Fitting a nanobody to a Nocardioides monooxygenase

A tryptophan stands out on a helical face of the target, an antibiotic biosynthesis monooxygenase from an unclassified Nocardioides. Around its broad aromatic ring lie leucines, a lysine and a glutamate, offering a nanobody both greasy and charged surface.

Target sequence: MLVVNRFRVSEHDVASFRARVEEAHALLAACAGYVEGTVGRNVDQPDLWLLTTRWANVGSYRRALSSYDVKLGAWELLGTALDEPSAYEVVEPGGELNEPLARET

Starting nanobody sequence: EVQLVESGGGLVKPGGSLRLSCAASGFTASDYIMAWFRQAPGKEREFVSKILNSGIIVYADSVKGRFTISRDNAKNSLYLQMNSLRAEDTAVYYCARHELVRLQIRTIWGQGTLVTVSS

Folding the sequences together gives this model.
Amino acid sequence: MLVVNRFRVSEHDVASFRARVEEAHALLAACAGYVEGTVGRNVDQPDLWLLTTRWANVGSYRRALSSYDVKLGAWELLGTALDEPSAYEVVEPGGELNEPLARET
Amino acid sequence: EVQLVESGGGLVKPGGSLRLSCAASGFTASDYIMAWFRQAPGKEREFVSKILNSGIIVYADSVKGRFTISRDNAKNSLYLQMNSLRAEDTAVYYCARHELVRLQIRTIWGQGTLVTVSS
């Protein structure tokens, strides 16, 4: 399970954003099923940032988002992400795909 | 149908007080995480306070001891009592509802109410 959250961050807010995203990342990293994660800044558009995380499965990520510590400390930061689909299955070369879910808009 | 409407903003001198209200419609506010955010000119929205559906309350460090969040379930309303106001508190204040939808945190925002703290 791969998650990509992107953020628009003005130069005035970079220091506060870094602190907030590092805290949100640390809270997620403490959850069961967390594998790894990275905070990145776009090299061409310095106001575009991302937090990417990997999880054992969809269920572990859902439980992490619903956990008390993540609700308390990370939802405000995660809720500022761009409004776009963020959760992806990992696709390996030659691997089978899961059955697609019904798309809702 | 889901709406948040803020009121109670205005002009106040430093050291003064204001009480902001947020009327929720189309949902039961006590079932959600409800929050206040503020946005000063040229800045991103910043967290002020939240009340979890469990009733647990959190404040940003910059407002602890000066601001009080509360909820009136009978009126389906959220409040922010702001005391000892400072010029740095000048911002548009927004009521927010956070929820988890399809693995994303989604926020519904009110239109905002302007608070100006000026001598």
């Amino acid at each position: 399970m791969l998650v990509v959250n992107r953020f628009r961050v003005s130069e005035h807010d970079v220091a506060s954003f870094r602190a907030r995203v590092e805290e949100a990342h640390a809270l997620l990293a403490a959850c069961a099923g967390y594998v790894e994660g990275t905070v990145g800044r776009n090299v061409d558009q310095p106001d575009l940032w991302l937090l990417t995380t990997r999880w054992a499965n969809v269920g572990s990520y859902r439980r992490a988002l619903s956990s008390y510590d993540v609700k308390l400390g990370a939802w405000e930061l995660l809720g500022t992400a761009l409004d776009e689909p963020s959760a992806y299955e990992v696709v390996e070369p030659g691997g089978e795909l899961n059955e697609p879910l019904a798309r809702e808009t | 149908e889901v709406q948040l409407v803020e009121s109670g903003g205005g002009l106040v001198k430093p050291g003064g007080s204001l009480r902001l209200s947020c009327a929720a419609s189309g949902f039961t506010a006590s079932d959600y995480i409800m929050a206040w955010f503020r946005q000063a000119p040229g800045k991103e929205r910043e967290f002020v306070s939240k009340i979890l559906n469990s009733g647990i309350i959190v404040y940003a460090d910059s407002v602890k001891g000066r601001f009080t969040i509360s909820r009136d379930n009978a009126k389906n309303s959220l409040y922010l009592q702001m005391n000892s106001l400072r010029a740095e508190d000048t911002a548009v204040y927004y009521c927010a509802r956070h929820e988890l939808v399809r693995l994303q945190i989604r926020t519904i925002w009110g239109q905002g109410t302007l608070v100006t703290v000026s001598s």

Residues are numbered sequentially along each chain, not by an antibody scheme, and the target's tryptophan is Trp75. All structures and binding changes here come from computed predictions of each variant's interface, and none is measured. Each variant makes a single replacement in the parent sequence, meaning the best nanobody so far.

1. What happens on changing leucine 103 to glycine in the nanobody's CDR3 loop? Prediction: Computed binding goes down sharply. In the parent sequence, Leu103 nestles among the target's Val58, Tyr61, Arg62 and Ala87, whereas the glycine variant cannot be placed reliably on the target. Glycine has no side chain to fill that space and also loosens the backbone, either of which could account for the loss.

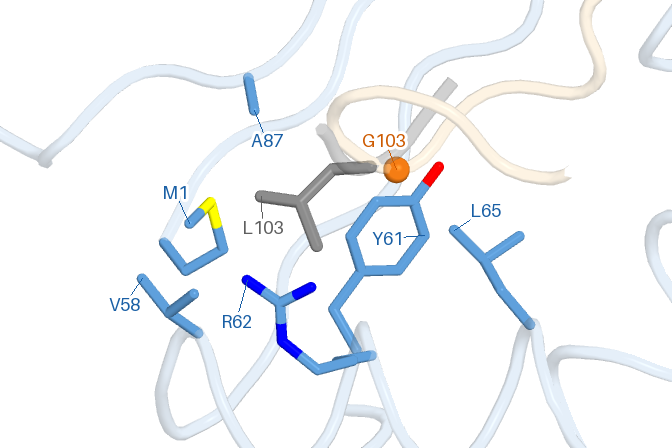
Leucine 103 to glycine, laid onto the parent's pose, with the old side chain in gray, the replacement in orange and target residues including Val58, Tyr61, Arg62 and Ala87 in blue. In every panel, a dashed line is a polar contact in that particular model; the text follows the consensus of the predictions, so the two can differ.

2. How does the design fare with leucine 100 to phenylalanine, also in CDR3? Prediction: This variant is a poorer predicted binder. Leu100 rests against the target's Leu65 and Trp75, and with phenylalanine the binding arrangement becomes uncertain. Both side chains are hydrophobic, so the trouble may be shape: a large, flat ring need not fit where a branched leucine does.

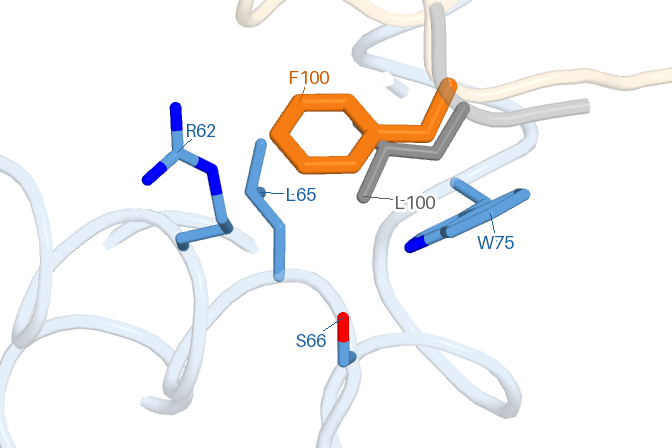
Leucine 100 to phenylalanine, beside the target's Arg62, Leu65, Ser66 and Trp75.

3. What follows from changing isoleucine 105 to glutamine, further along CDR3? Prediction: The replacement is expected to hurt badly. Ile105 lies against the target's Trp75, Leu78 and Gly79, a largely nonpolar stretch of helix. No dependable complex emerges with glutamine, whose amide would probably give up contact with water without finding good hydrogen-bond partners in return.

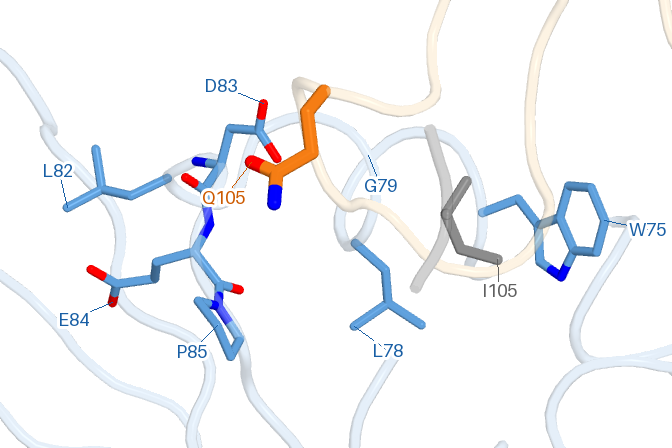
Isoleucine 105 to glutamine, overlaid on the parent's pose near target residues including Trp75, Leu78 and Gly79.

4. What about isoleucine 105 to methionine? Prediction: It is computed to be strongly unfavorable. Isoleucine's packing on the target's Trp75, Leu78 and Gly79 gives way to an unsettled interface. Methionine is nonpolar too, but longer, unbranched and more flexible, which suggests that this patch needs a compact shape as well as a greasy surface.

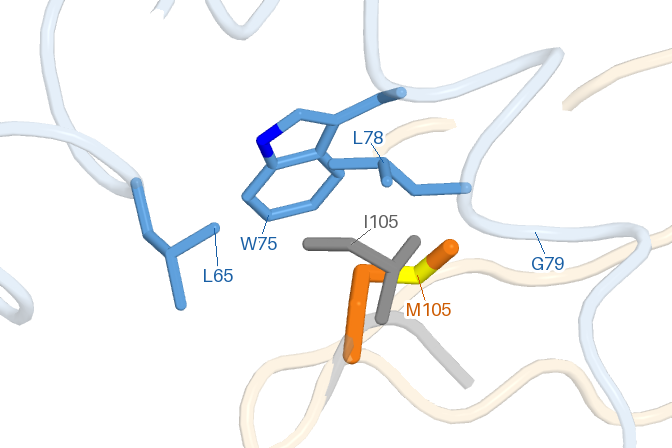
Isoleucine 105 to methionine, with the target's Leu65, Trp75, Leu78 and Gly79.

5. In CDR2, what is the effect of lysine 50 to arginine? Prediction: The change is predicted to impair binding severely. Lys50 forms a salt bridge with the target's Glu76, packs against Leu72 and Glu76, and donates hydrogen bonds to the backbone of Lys71 and Leu72. Arginine keeps the charge, yet the variant finds no convincing position. Its wide, planar tip may be unable to reproduce the geometry of lysine's small ammonium group.

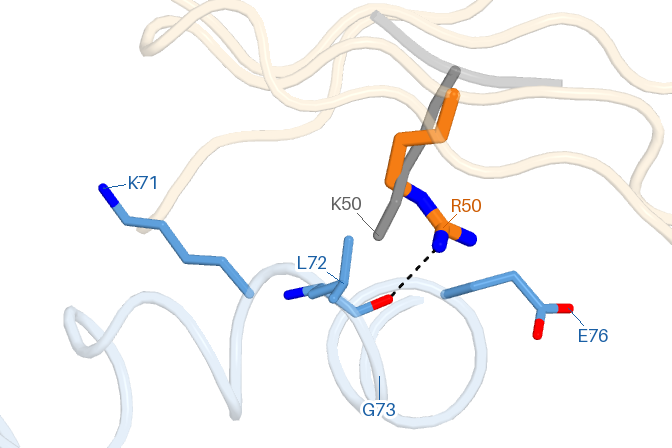
Lysine 50 to arginine, near the target's Lys71, Leu72, Gly73 and Glu76.

6. What does leucine 100 to aspartate do in CDR3? Prediction: Computed binding goes down. Aspartate still touches the target's Trp75 but loses Leu65. The nanobody's Leu103 and Ile105 pick up that contact, while Leu103 leaves the target's Val58. A short, charged side chain probably covers this nonpolar surface poorly, and together with the phenylalanine result this points to a preference for a medium-sized aliphatic residue.

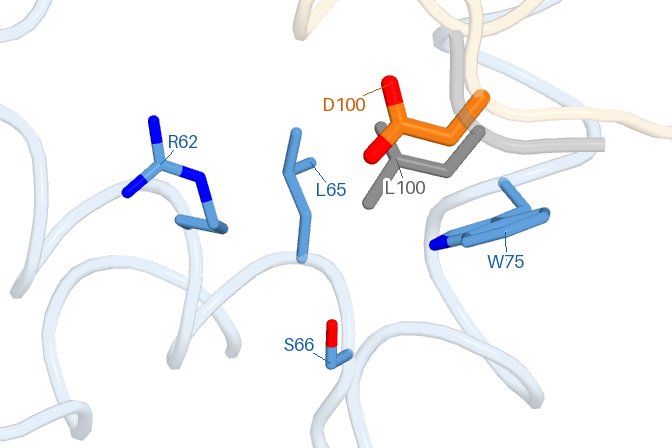
Leucine 100 to aspartate, beside the target's Arg62, Leu65, Ser66 and Trp75.

7. How does the interface respond to valine 58 to tryptophan in the nanobody's CDR2? Prediction: Computed binding stays about the same. Valine leans on the target's Leu72, and the much larger tryptophan does likewise without reaching a new partner. There seems to be room for bulk here but little reward for it, and the replacement is not kept.

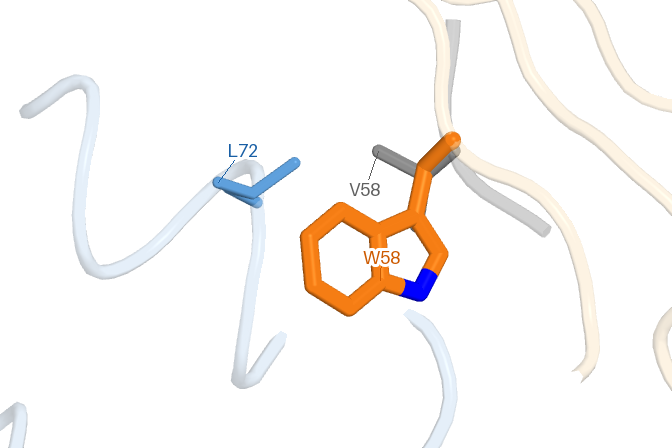
The nanobody's valine 58 to tryptophan, next to the target's Leu72.

8. What comes of glutamine 104 to asparagine in CDR3? Prediction: It is expected to make little difference. The shorter amide preserves a hydrogen bond to the backbone of the target's Glu84 and adds another to Ser86. Elsewhere, the nanobody's Phe47 and Lys50 stop packing against the target's Glu76. Gains and losses may cancel, and the parent sequence keeps glutamine.

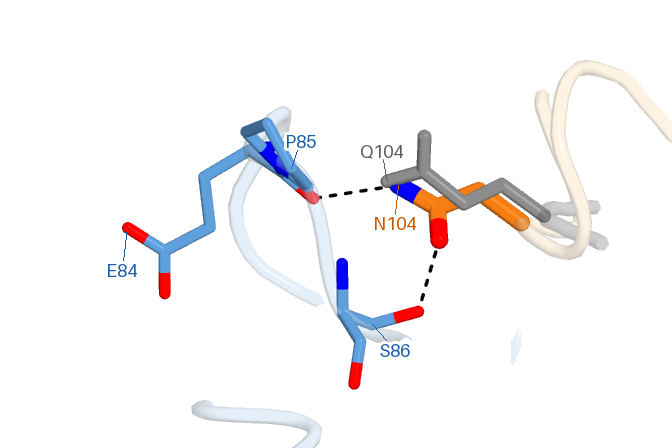
Glutamine 104 to asparagine, alongside the target's Glu84, Pro85 and Ser86.

9. How does isoleucine 105 to histidine turn out? Prediction: The variant is a far poorer predicted binder. Where isoleucine fits against the target's Trp75, Leu78 and Gly79, histidine leaves the nanobody's placement in doubt. Rings can stack on tryptophan, but this flat, polar one appears to be a poor substitute for a branched hydrocarbon.

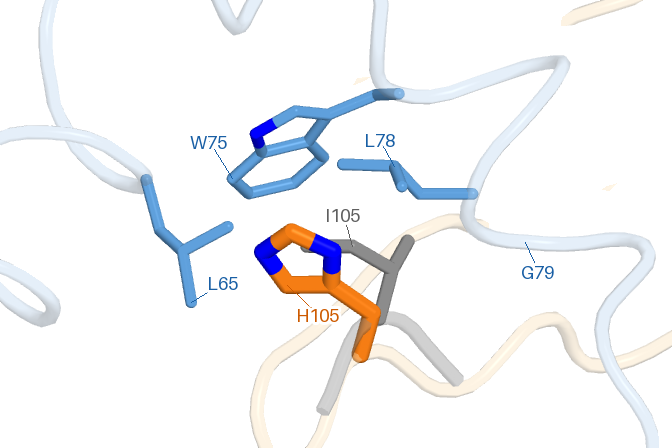
Isoleucine 105 to histidine, superimposed on the parent's pose with the target's Leu65, Trp75, Leu78 and Gly79.

10. What happens with arginine 102 to glycine in CDR3? Prediction: The replacement is computed to be roughly neutral. Arg102 has no consistent partner on the target, while glycine makes a backbone hydrogen bond to the target's Arg62. The long side chain apparently contributes little, and the added bond brings no clear benefit, so the parent sequence is unchanged.

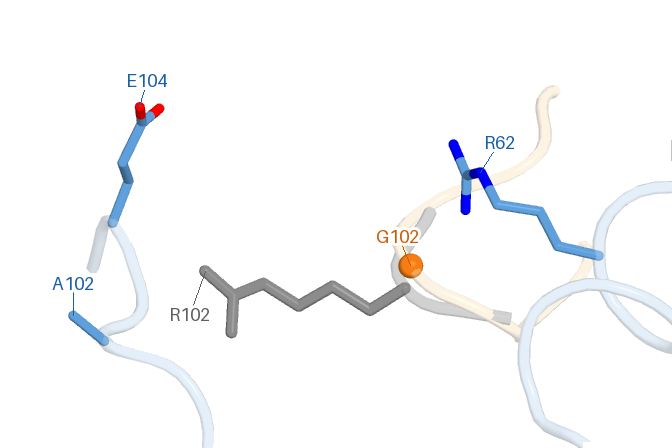
The nanobody's arginine 102 to glycine, with the target's Arg62, Ala102 and Glu104.

11. What is the result of isoleucine 105 to glutamate? Prediction: Computed binding falls steeply. Isoleucine's contacts with the target's Trp75, Leu78 and Gly79 have no trustworthy counterpart in the variant. Burying a negative charge there is likely to be costly, although the glutamine, methionine and histidine results suggest that losing isoleucine's fit is damaging enough.

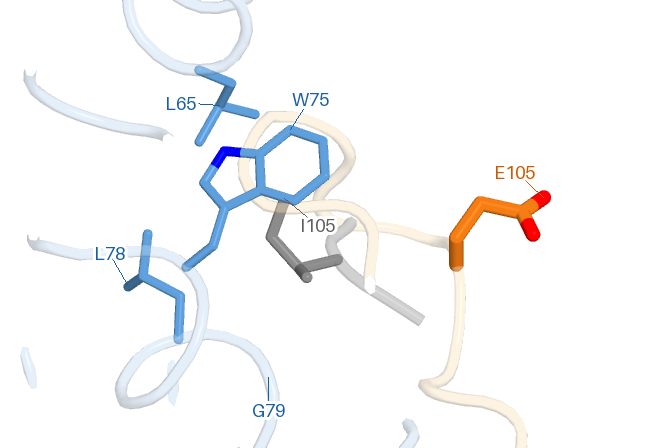
Isoleucine 105 to glutamate, laid onto the parent's pose beside the target's Leu65, Trp75, Leu78 and Gly79.

12. Near the start of CDR3, what does histidine 98 to leucine do? Prediction: It is predicted to improve binding. Both residues pack against the target's Trp75, and the only change elsewhere is that the nanobody's Glu44 loses a hydrogen bond to the backbone of the target's Ser10. The contacts alone therefore do not explain the gain, though nonpolar leucine may suit the indole ring better than polar histidine does. This variant becomes the parent sequence.

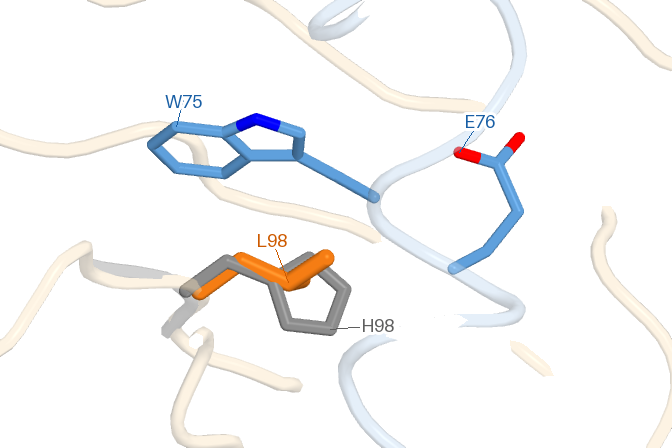
Histidine 98 to leucine, next to the target's Trp75 and Glu76.

13. With Leu98 in the nanobody, what is the effect of leucine 103 to glycine? Prediction: It is expected to hurt a great deal. Leu103 still sits among the target's Val58, Tyr61, Arg62 and Ala87, and without it the complex is poorly defined. The gain at position 98 does not appear to compensate for emptying this separate patch.

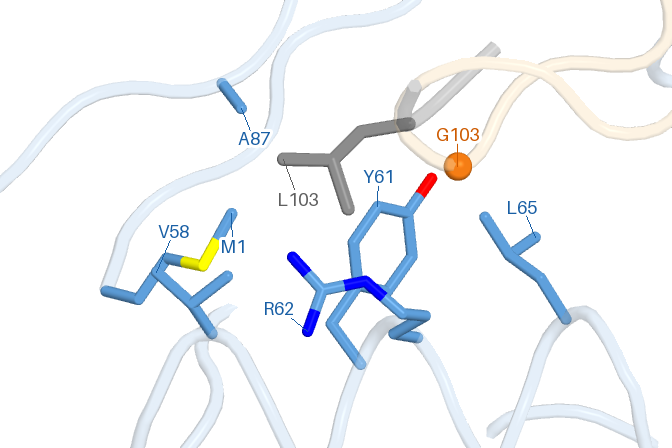
Leucine 103 to glycine, overlaid on the Leu98 parent's pose near target residues including Val58, Tyr61, Arg62 and Ala87.

14. In CDR1, what follows from isoleucine 33 to tyrosine? Prediction: Computed binding goes up. Tyrosine retains isoleucine's packing on the target's Lys71 and Trp75 and adds a hydrogen bond to Glu76. A ring tipped with a hydroxyl plausibly suits this border between nonpolar and charged surface. Other shifts may contribute: the nanobody's Asn53 bonds to the target's Lys71 as Lys50 loses its bond to that residue's backbone, Leu100 reaches the target's Ser66, and the backbone of Arg102 bonds to the target's Arg62. Tyr33 joins Leu98 in the parent sequence.

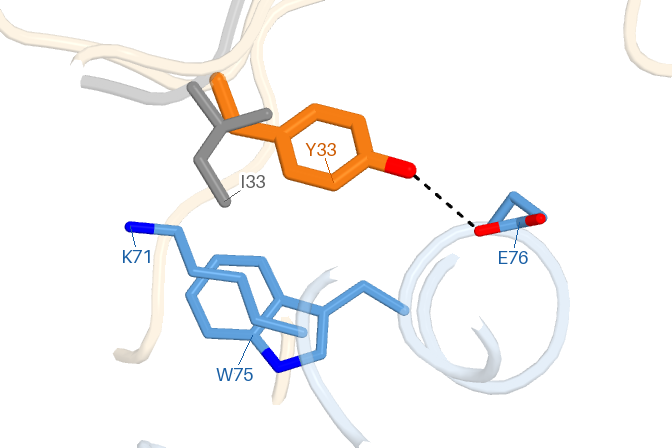
Isoleucine 33 to tyrosine, with the target's Lys71, Trp75 and Glu76.

15. How does the design fare with arginine 106 to tyrosine in CDR3? Prediction: The variant is about as good a predicted binder as its parent. Arg106 forms a salt bridge with the target's Asp83, which tyrosine only grazes. That charge pair may be worth little, as is common when water competes for both partners. Arginine stays.

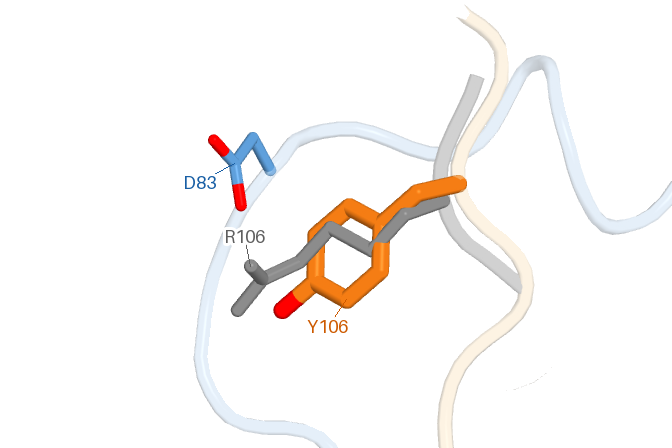
Arginine 106 to tyrosine, near the target's Asp83.

16. With both Tyr33 and Leu98 in the nanobody, what comes of leucine 103 to glycine? Prediction: The replacement is computed to be highly unfavorable. Removing the side chain that meets the target's Val58, Tyr61, Arg62 and Ala87 again leaves no reliable binding mode. The same outcome in three backgrounds suggests that Leu103 is an anchor in its own right.

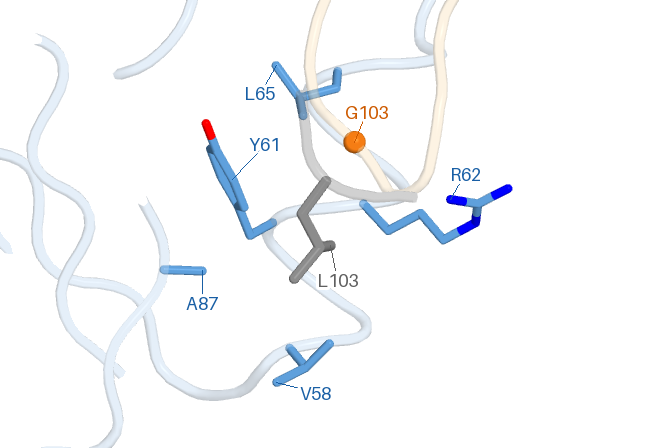
Leucine 103 to glycine, set on the pose of the Tyr33 and Leu98 parent with the target's Val58, Tyr61, Arg62, Leu65 and Ala87.

17. What happens on changing leucine 98 to glutamine in CDR3? Prediction: It is predicted to impair binding greatly. Glutamine packs on the target's Trp75 as leucine does and even adds a hydrogen bond to its backbone. The nanobody's Lys50 regains its bond to the backbone of the target's Lys71, while Asn53 loses its bond to that lysine and Leu100 parts from the target's Ser66. Since leucine outperforms both histidine and glutamine, burying a polar group here probably costs more than a hydrogen bond repays. Leucine is retained.

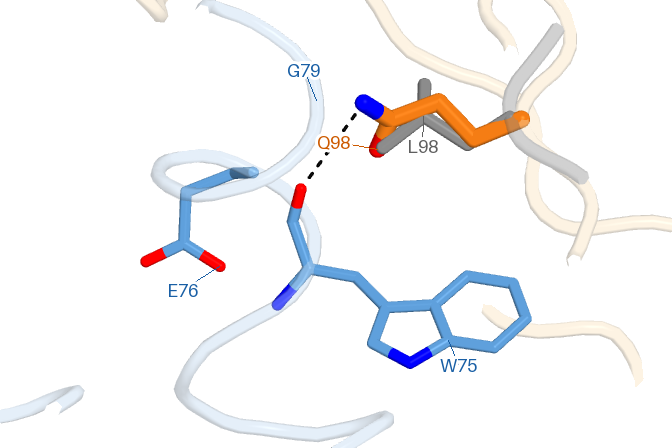
Leucine 98 to glutamine, beside the target's Trp75, Glu76 and Gly79.

The best design overall combines histidine 98 to leucine with isoleucine 33 to tyrosine. It is a far better predicted binder than the starting nanobody, although confidence in its modelled interface is only moderate.

Final nanobody sequence: EVQLVESGGGLVKPGGSLRLSCAASGFTASDYYMAWFRQAPGKEREFVSKILNSGIIVYADSVKGRFTISRDNAKNSLYLQMNSLRAEDTAVYYCARLELVRLQIRTIWGQGTLVTVSS

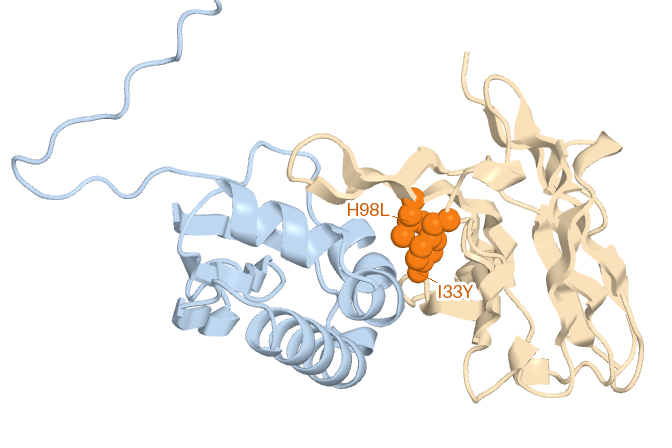
The whole final complex, with the target in pale blue, the nanobody in pale orange and its changed side chains, Tyr33 and Leu98, as orange spheres.

For this target, the predictions favor a binder that surrounds Trp75 with well-fitted aliphatic side chains: leucines at nanobody positions 98 and 100 and isoleucine at 105. They also favor leucine at 103 to fill the patch around the target's Tyr61. At the charged border, they prefer lysine at 50 to pair with the target's Glu76, and tyrosine at 33 to bond with that glutamate while packing on Lys71 and Trp75. Nanobody positions 58, 102, 104 and 106 look more forgiving, though each is judged on a single replacement.

The changes predicted to weaken binding, and so the ones to avoid, are polar or charged side chains at 98, 100 or 105, glycine at 103, and even the seemingly mild substitutes phenylalanine at 100, methionine at 105 and arginine at 50. At the core of this interface, the predictions favor matching the shape of the site as well as its chemistry.